The starting design is a 91-residue minibinder that lays its first and third helices against actin-related protein 2/3 complex subunit 5, from fabids. Nothing here was measured: the structures and all effects on binding are a model's predictions.

Starting design: SEELKEEAKLQAEFEREAEILGKISMALAKYKGVDPKEVEKIFKKEVKRGVKEIEKEEGLSESEKIIKMMMANFKAFDVVVEVIEEAAAAQ

Target: MAGAEGFVEADNAEAIITRIEHKSRKIETLLKQYKPVEALKTALEGTYAIIGDERCKSAHWLVVHRAIMAIKDVDGMLSSLDPEYYDILMKGRALMQR

Along helix 1, the binder's Ile20, Leu21, Ala27 and Leu28 cover a nonpolar strip made of target Ile68, Val74, Leu78, Tyr86 and Met90. Beside them, binder Lys23 and Tyr31 pair with target Asp75 and Asp87. On helix 3, binder Phe74 sits among target Trp61, Val64, Ile68 and Met96, while binder Asp78 and Glu85 form salt bridges with target Arg93. Each step changes the binder in the baseline, the best design so far.

The first step changes Phe74 to Asp, and computed binding stays about level. The aspartate keeps target Trp61 and Met96 and reaches Gln97, but gives up Val64 and Ile68. The contacts do not explain why losing the ring costs so little. The baseline keeps Phe74.

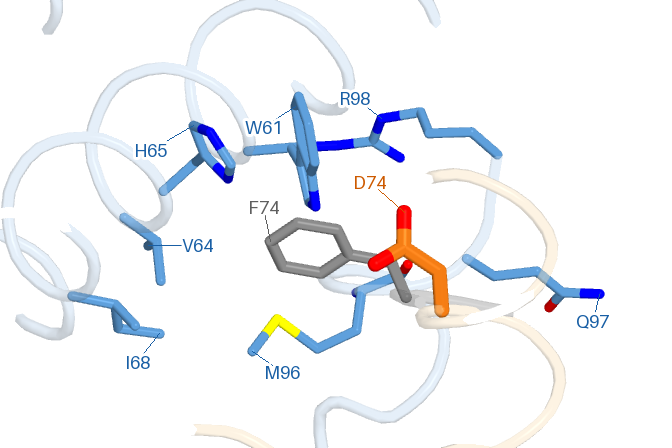
Phe74 to Asp near target Trp61, Val64, Ile68 and Met96, with the old side chain gray, the new one orange and target residues blue. In every panel, a dashed line is a polar contact in that particular model; the text follows the consensus of the predictions, so the two can differ.

Changing Ile84 to Ser on helix 3 is expected to make little difference. The isoleucine rests on target Met90, whereas serine finds no lasting partner. Several other binder residues also cover that methionine, which may make this contact dispensable. The change is not kept.

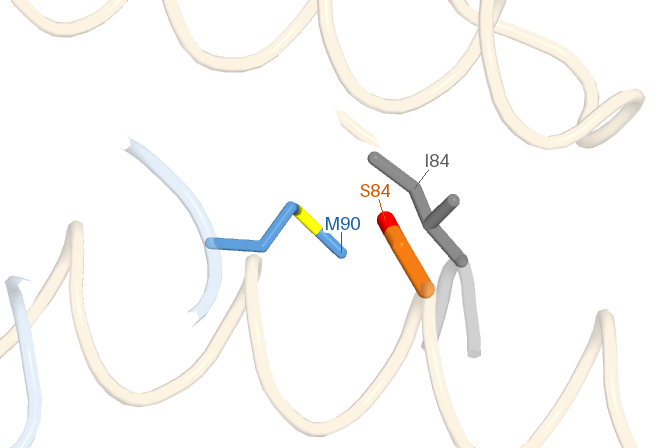
Ile84 to Ser beside target Met90.

With Glu13 to Asp on helix 1, computed binding is essentially unchanged. The shorter acid still meets target Met69 and adds His65, so either length seems to fit here. The starting design remains the baseline.

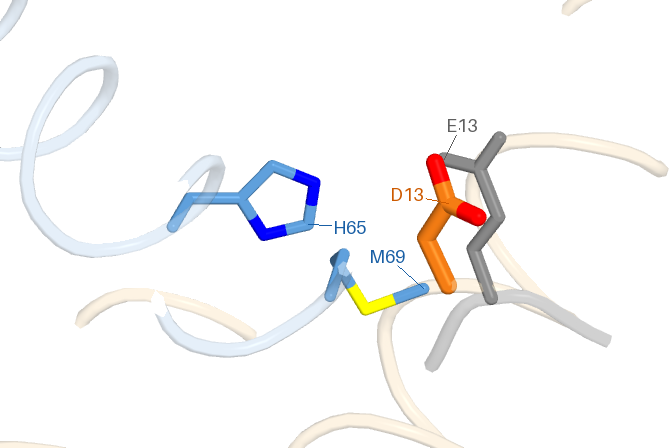
Glu13 to Asp with target His65 and Met69.

Ile20 to Leu and Tyr31 to His, made together on helix 1, are expected to hurt. Leucine retains target Ile68 and Val74 and adds Met69. Histidine keeps only target Tyr86, losing Pro83 and the hydrogen bond to Asp87. Its shorter reach could account for the decline, but the step does not separate the two changes, and both are dropped.

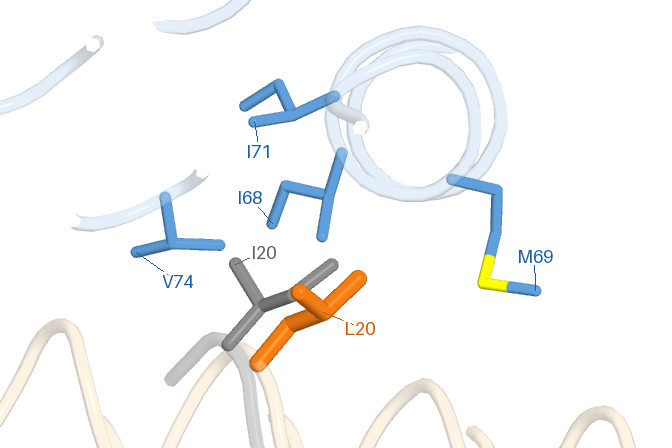
Ile20 to Leu among target Ile68, Met69, Ile71 and Val74.

Next comes Ile24 to Met on helix 1, and computed binding goes up. Isoleucine only grazes target Leu78 and Leu89, while methionine settles against Leu89. A longer, flexible side chain probably reaches nonpolar surface that the branched one cannot. Met24 enters the baseline.

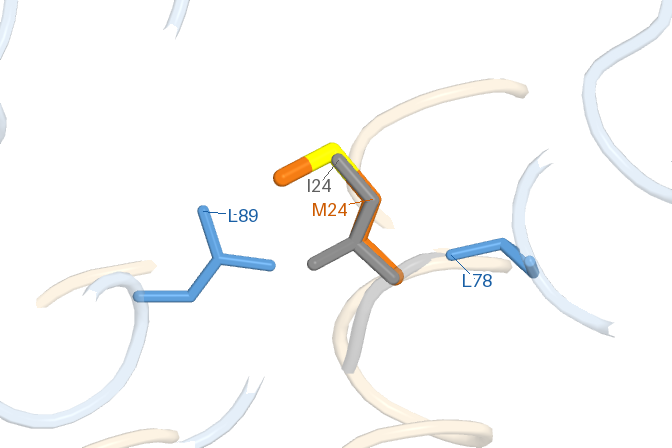
Ile24 to Met with target Leu78 and Leu89.

Pairing Glu17 to Ser with Ala72 to Gly is expected to help. On helix 1, serine gives up the glutamate's hydrogen bond to target His65 and just brushes Met69. Position 72, on helix 3, has no stable target contact before or after. Binder Met24 gains target Ile68, hinting at a small shift in fit, but neither change can be credited alone. Both are carried forward.

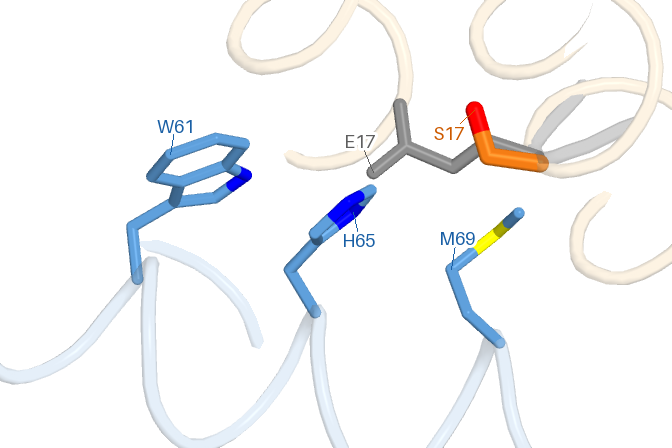
Glu17 to Ser near target Trp61, His65 and Met69.

Ala27 to Pro sends computed binding sharply down. Alanine lies against target Leu78 and Tyr86; proline keeps only the tyrosine, and binder Met24 loses target Ile68. Proline lacks the backbone NH needed for a helical hydrogen bond, so it may distort helix 1 where it crosses the target. Ala27 stays.

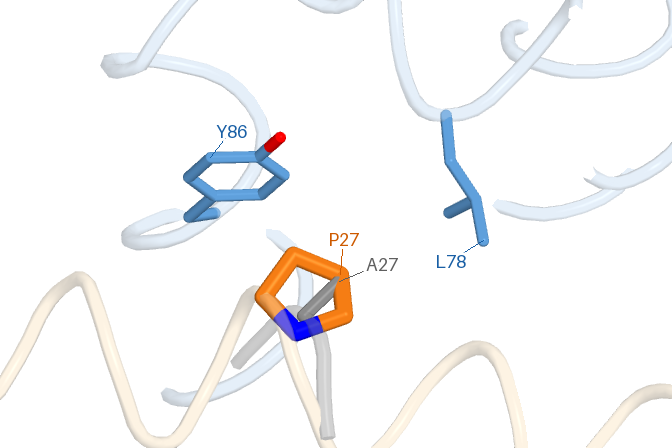
Ala27 to Pro beside target Leu78 and Tyr86.

When Leu28 to Met is combined with Phe77 to Leu, computed binding goes down. Methionine holds target Leu89 and Met90 but loses Tyr86. On helix 3, position 77 trades a faint contact with target Ala94 for packing against Arg93. Salt bridges appear from binder Lys32 and Asp78 to target Asp87 and Arg93, but apparently do not make up for the altered packing. Neither change is kept.

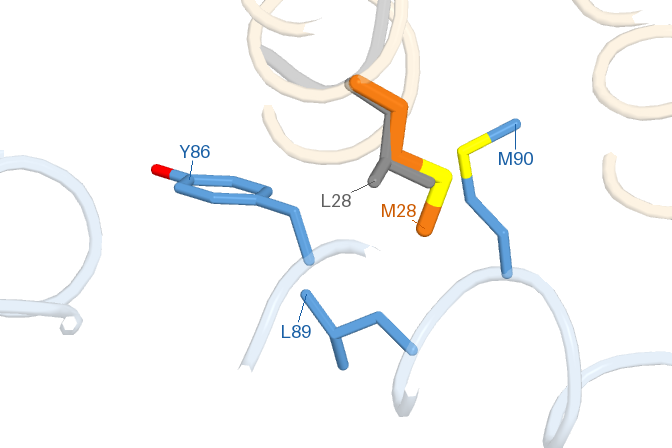
Leu28 to Met with target Tyr86, Leu89 and Met90.

Ile20 to Leu together with Val79 to Gln is expected to hurt badly. This time leucine leaves target Ile68 and Val74 for Met69, and binder Arg16 loses its hydrogen bond to the backbone of target Lys72. On helix 3, valine's marginal contact with target Gln97 disappears. A poorer seat for helix 1 is plausible, though the glutamine may also contribute. The baseline stands.

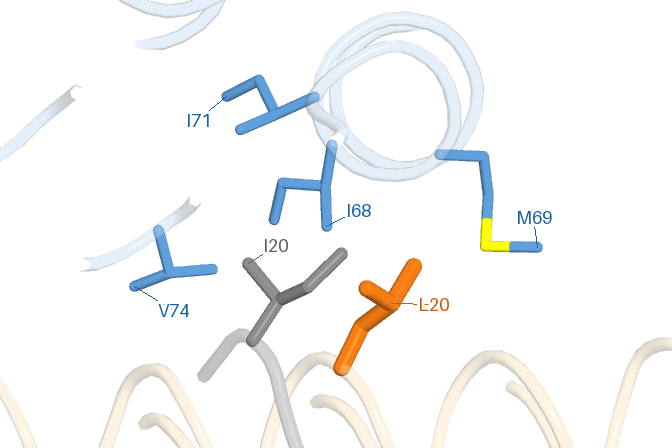
Ile20 to Leu near target Ile68, Met69, Ile71 and Val74.

Changing Phe77 to Val takes computed binding a long way down. The phenylalanine only skims target Ala94, and valine does meet Met90. However, binder Lys23, Met24 and Leu28 lose their packing against target Asp75, Ile68 and Leu89, respectively. The large ring may help position helix 1, and it is retained.

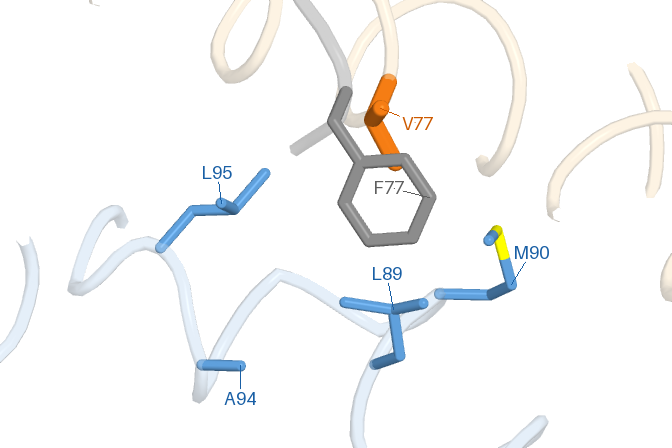
Phe77 to Val among target Leu89, Met90, Ala94 and Leu95.

Glu13 to Ile is expected to hurt severely. Glutamate rests on target Met69, but the variant cannot be placed reliably on the target, so its contacts are unknown. Since aspartate is tolerated, the site may prefer an acidic or polar side chain. Glu13 remains.

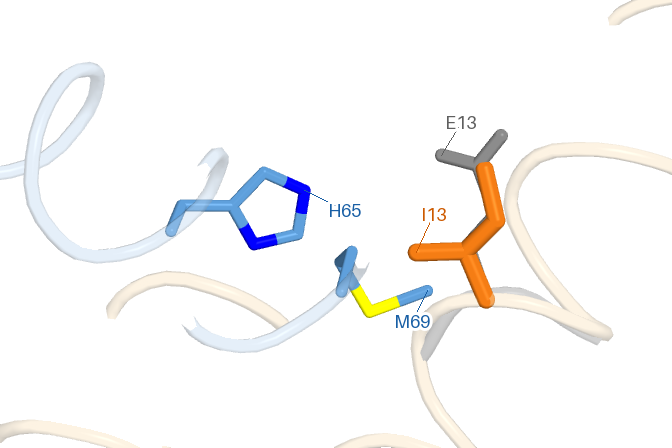
Glu13 to Ile near target His65 and Met69, with the variant laid onto the earlier design's pose.

With Phe74 to His, computed binding goes up. Histidine keeps all the phenylalanine's current partners, target Trp61, Val64, His65, Ile68 and Ala94, and adds a hydrogen bond to His65. Nearby, binder Met70 gains target Trp61 and His65. The imidazole seems to suit this partly polar patch by supplying both a flat ring and a hydrogen-bonding group, whereas the earlier aspartate has no ring. His74 joins the baseline.

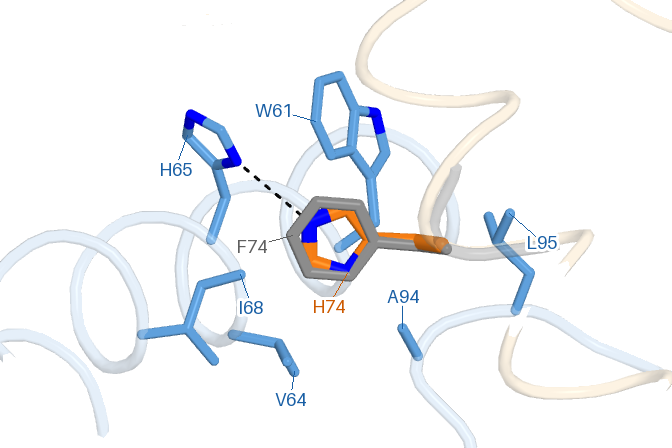
Phe74 to His among target Trp61, Val64, His65, Ile68 and Ala94.

Ala27 to Pro, tried on this baseline, is expected to hurt. Here proline keeps target Leu78 and loses Tyr86. A turn away on either side, binder Lys23 and Tyr31 lose packing against target Asp75 and Pro83, again suggesting a disturbed helix. The change is discarded.

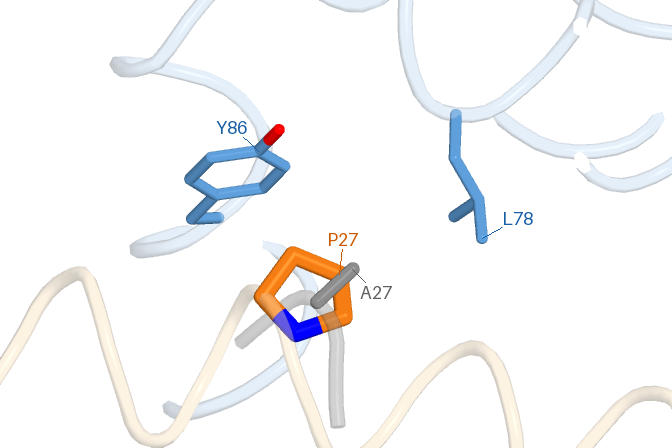
Ala27 to Pro with target Leu78 and Tyr86.

Lys75 to Glu and Asp78 to Asn, both on helix 3, bring computed binding down. Position 75 stays at the fringe, near target Met96. Asparagine keeps target Arg93 and adds Met96, but lacks the aspartate's hydrogen bonds to the backbone of Ala94 and Leu95. Binder His74 also switches its hydrogen bond from target His65 to Trp61. A carboxylate may hold this target loop better, although the charge reversal at 75 could matter too. Both changes are dropped.

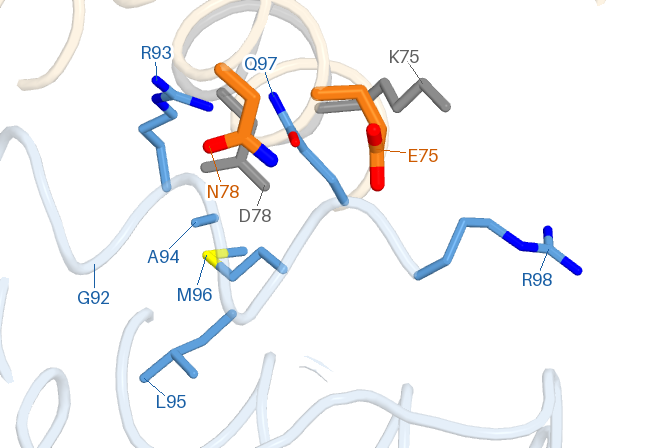
Asp78 to Asn and Lys75 to Glu along target Gly92 through Arg98.

Trimming Leu28 to Ala is expected to hurt. Leucine spans target Tyr86, Leu89 and Met90, while alanine hardly reaches Tyr86 and Met90. Binder His74 and Asp78 lose contacts too. A methyl group is probably too small to cover this nonpolar patch, and Leu28 stays.

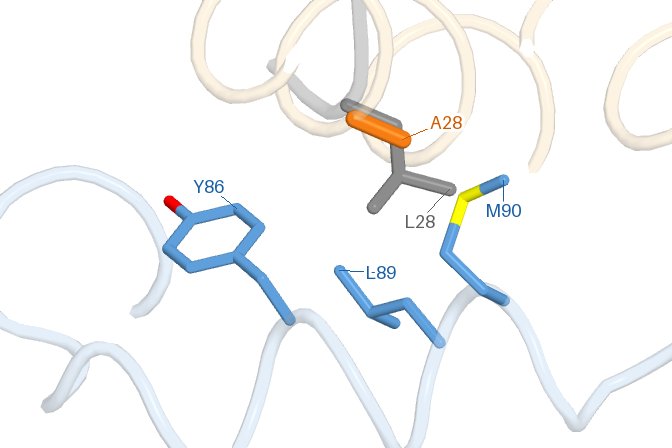
Leu28 to Ala beside target Tyr86, Leu89 and Met90.

After Ala27 to Pro plus Lys75 to Glu, computed binding goes down. Proline preserves both target Leu78 and Tyr86, and the glutamate only grazes Leu95 and Arg98. Yet binder Ile20, Lys23 and Tyr31 all lose some packing. This fits the effect of proline alone and leaves the glutamate's role unresolved. Neither is adopted.

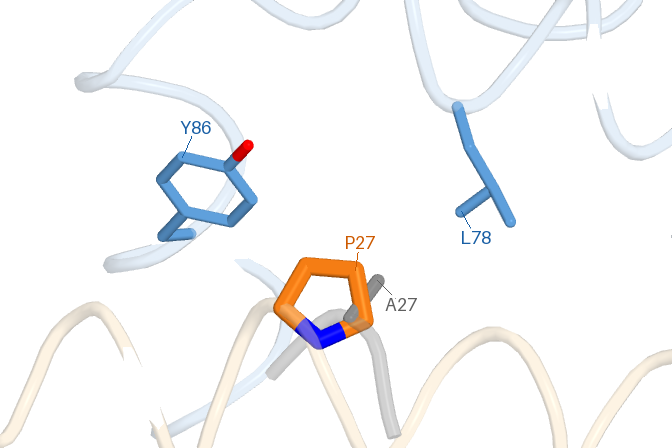
Ala27 to Pro near target Leu78 and Tyr86.

Val81 to Leu on helix 3 leaves computed binding about where it is. Both side chains lie against target Met90 and Arg93, so the extra carbon appears to find nothing new to cover. The baseline keeps valine.

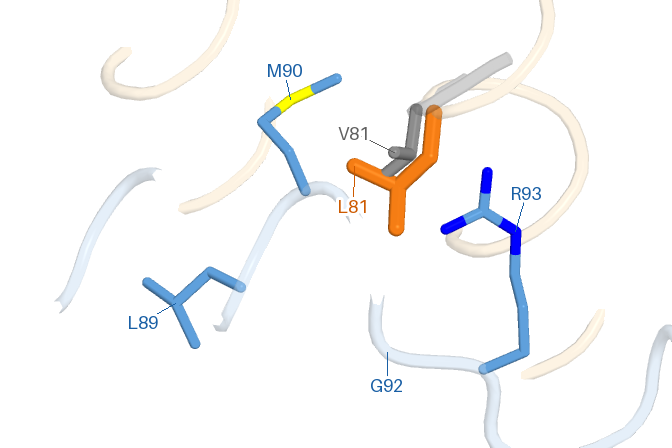
Val81 to Leu with target Leu89, Met90, Gly92 and Arg93.

Leu28 to Ala combined with His74 to Phe is expected to hurt greatly. Alanine again falls away from target Tyr86, Leu89 and Met90, and phenylalanine loses target Ala94 and the hydrogen bond to His65. The drop is larger than with Ala28 alone, consistent with weakening both helices' hold at once. The pair is rejected.

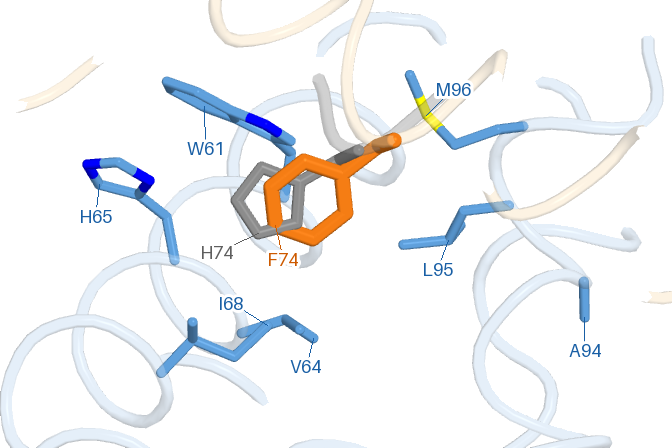
His74 to Phe among target Trp61, Val64, His65, Ile68 and Ala94.

Changing Met70 to Leu on helix 3 moves computed binding down. Methionine touches target Trp61 and His65, but leucine reaches only Trp61, and the hydrogen bond from binder His74 to target His65 disappears. The longer methionine may help keep the two histidines aligned. Binder Glu82 also loses its salt bridge to target Arg93. Met70 is retained.

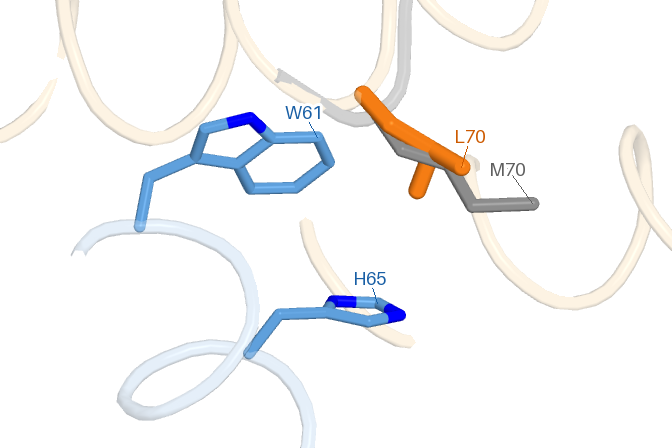
Met70 to Leu beside target Trp61 and His65.

The best design overall carries Glu17 to Ser, Ile24 to Met, Ala72 to Gly and Phe74 to His. Its computed binding is far above that of the start, and its interface is predicted with confidence.

Final design: SEELKEEAKLQAEFERSAEILGKMSMALAKYKGVDPKEVEKIFKKEVKRGVKEIEKEEGLSESEKIIKMMMGNHKAFDVVVEVIEEAAAAQ

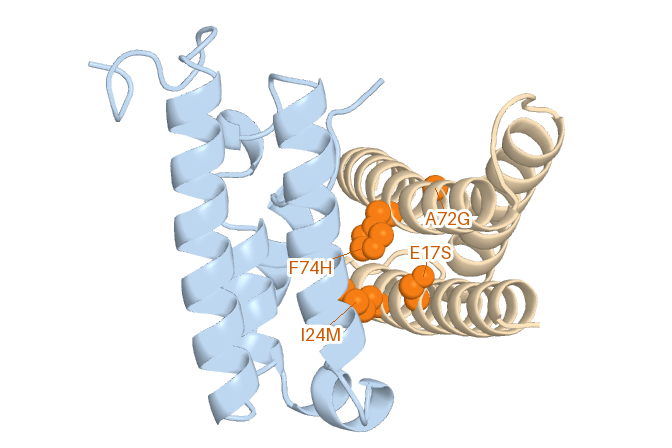
The final complex, with the target pale blue, the binder pale orange and side chains that differ from the start as orange spheres.

Against this target, the predictions favor an unbroken helix 1 with nonpolar side chains long enough to reach the surface: Met24 on target Leu89, and Leu28 across target Tyr86, Leu89 and Met90. Alanine suits binder position 27, and either acid suits position 13. Binder Ile20 and Tyr31 look worth keeping, though they were changed only alongside other residues.

On helix 3, the predictions favor a ring that can hydrogen-bond at position 74 and a long, flexible Met70, both meeting target Trp61 and His65. They also favor bulky Phe77 and, less certainly, Asp78 against the target's loop backbone. Binder positions 81 and 84 tolerate the alternatives tried. The changes to avoid are proline at 27, alanine at 28, valine at 77, isoleucine at 13 and leucine at 70.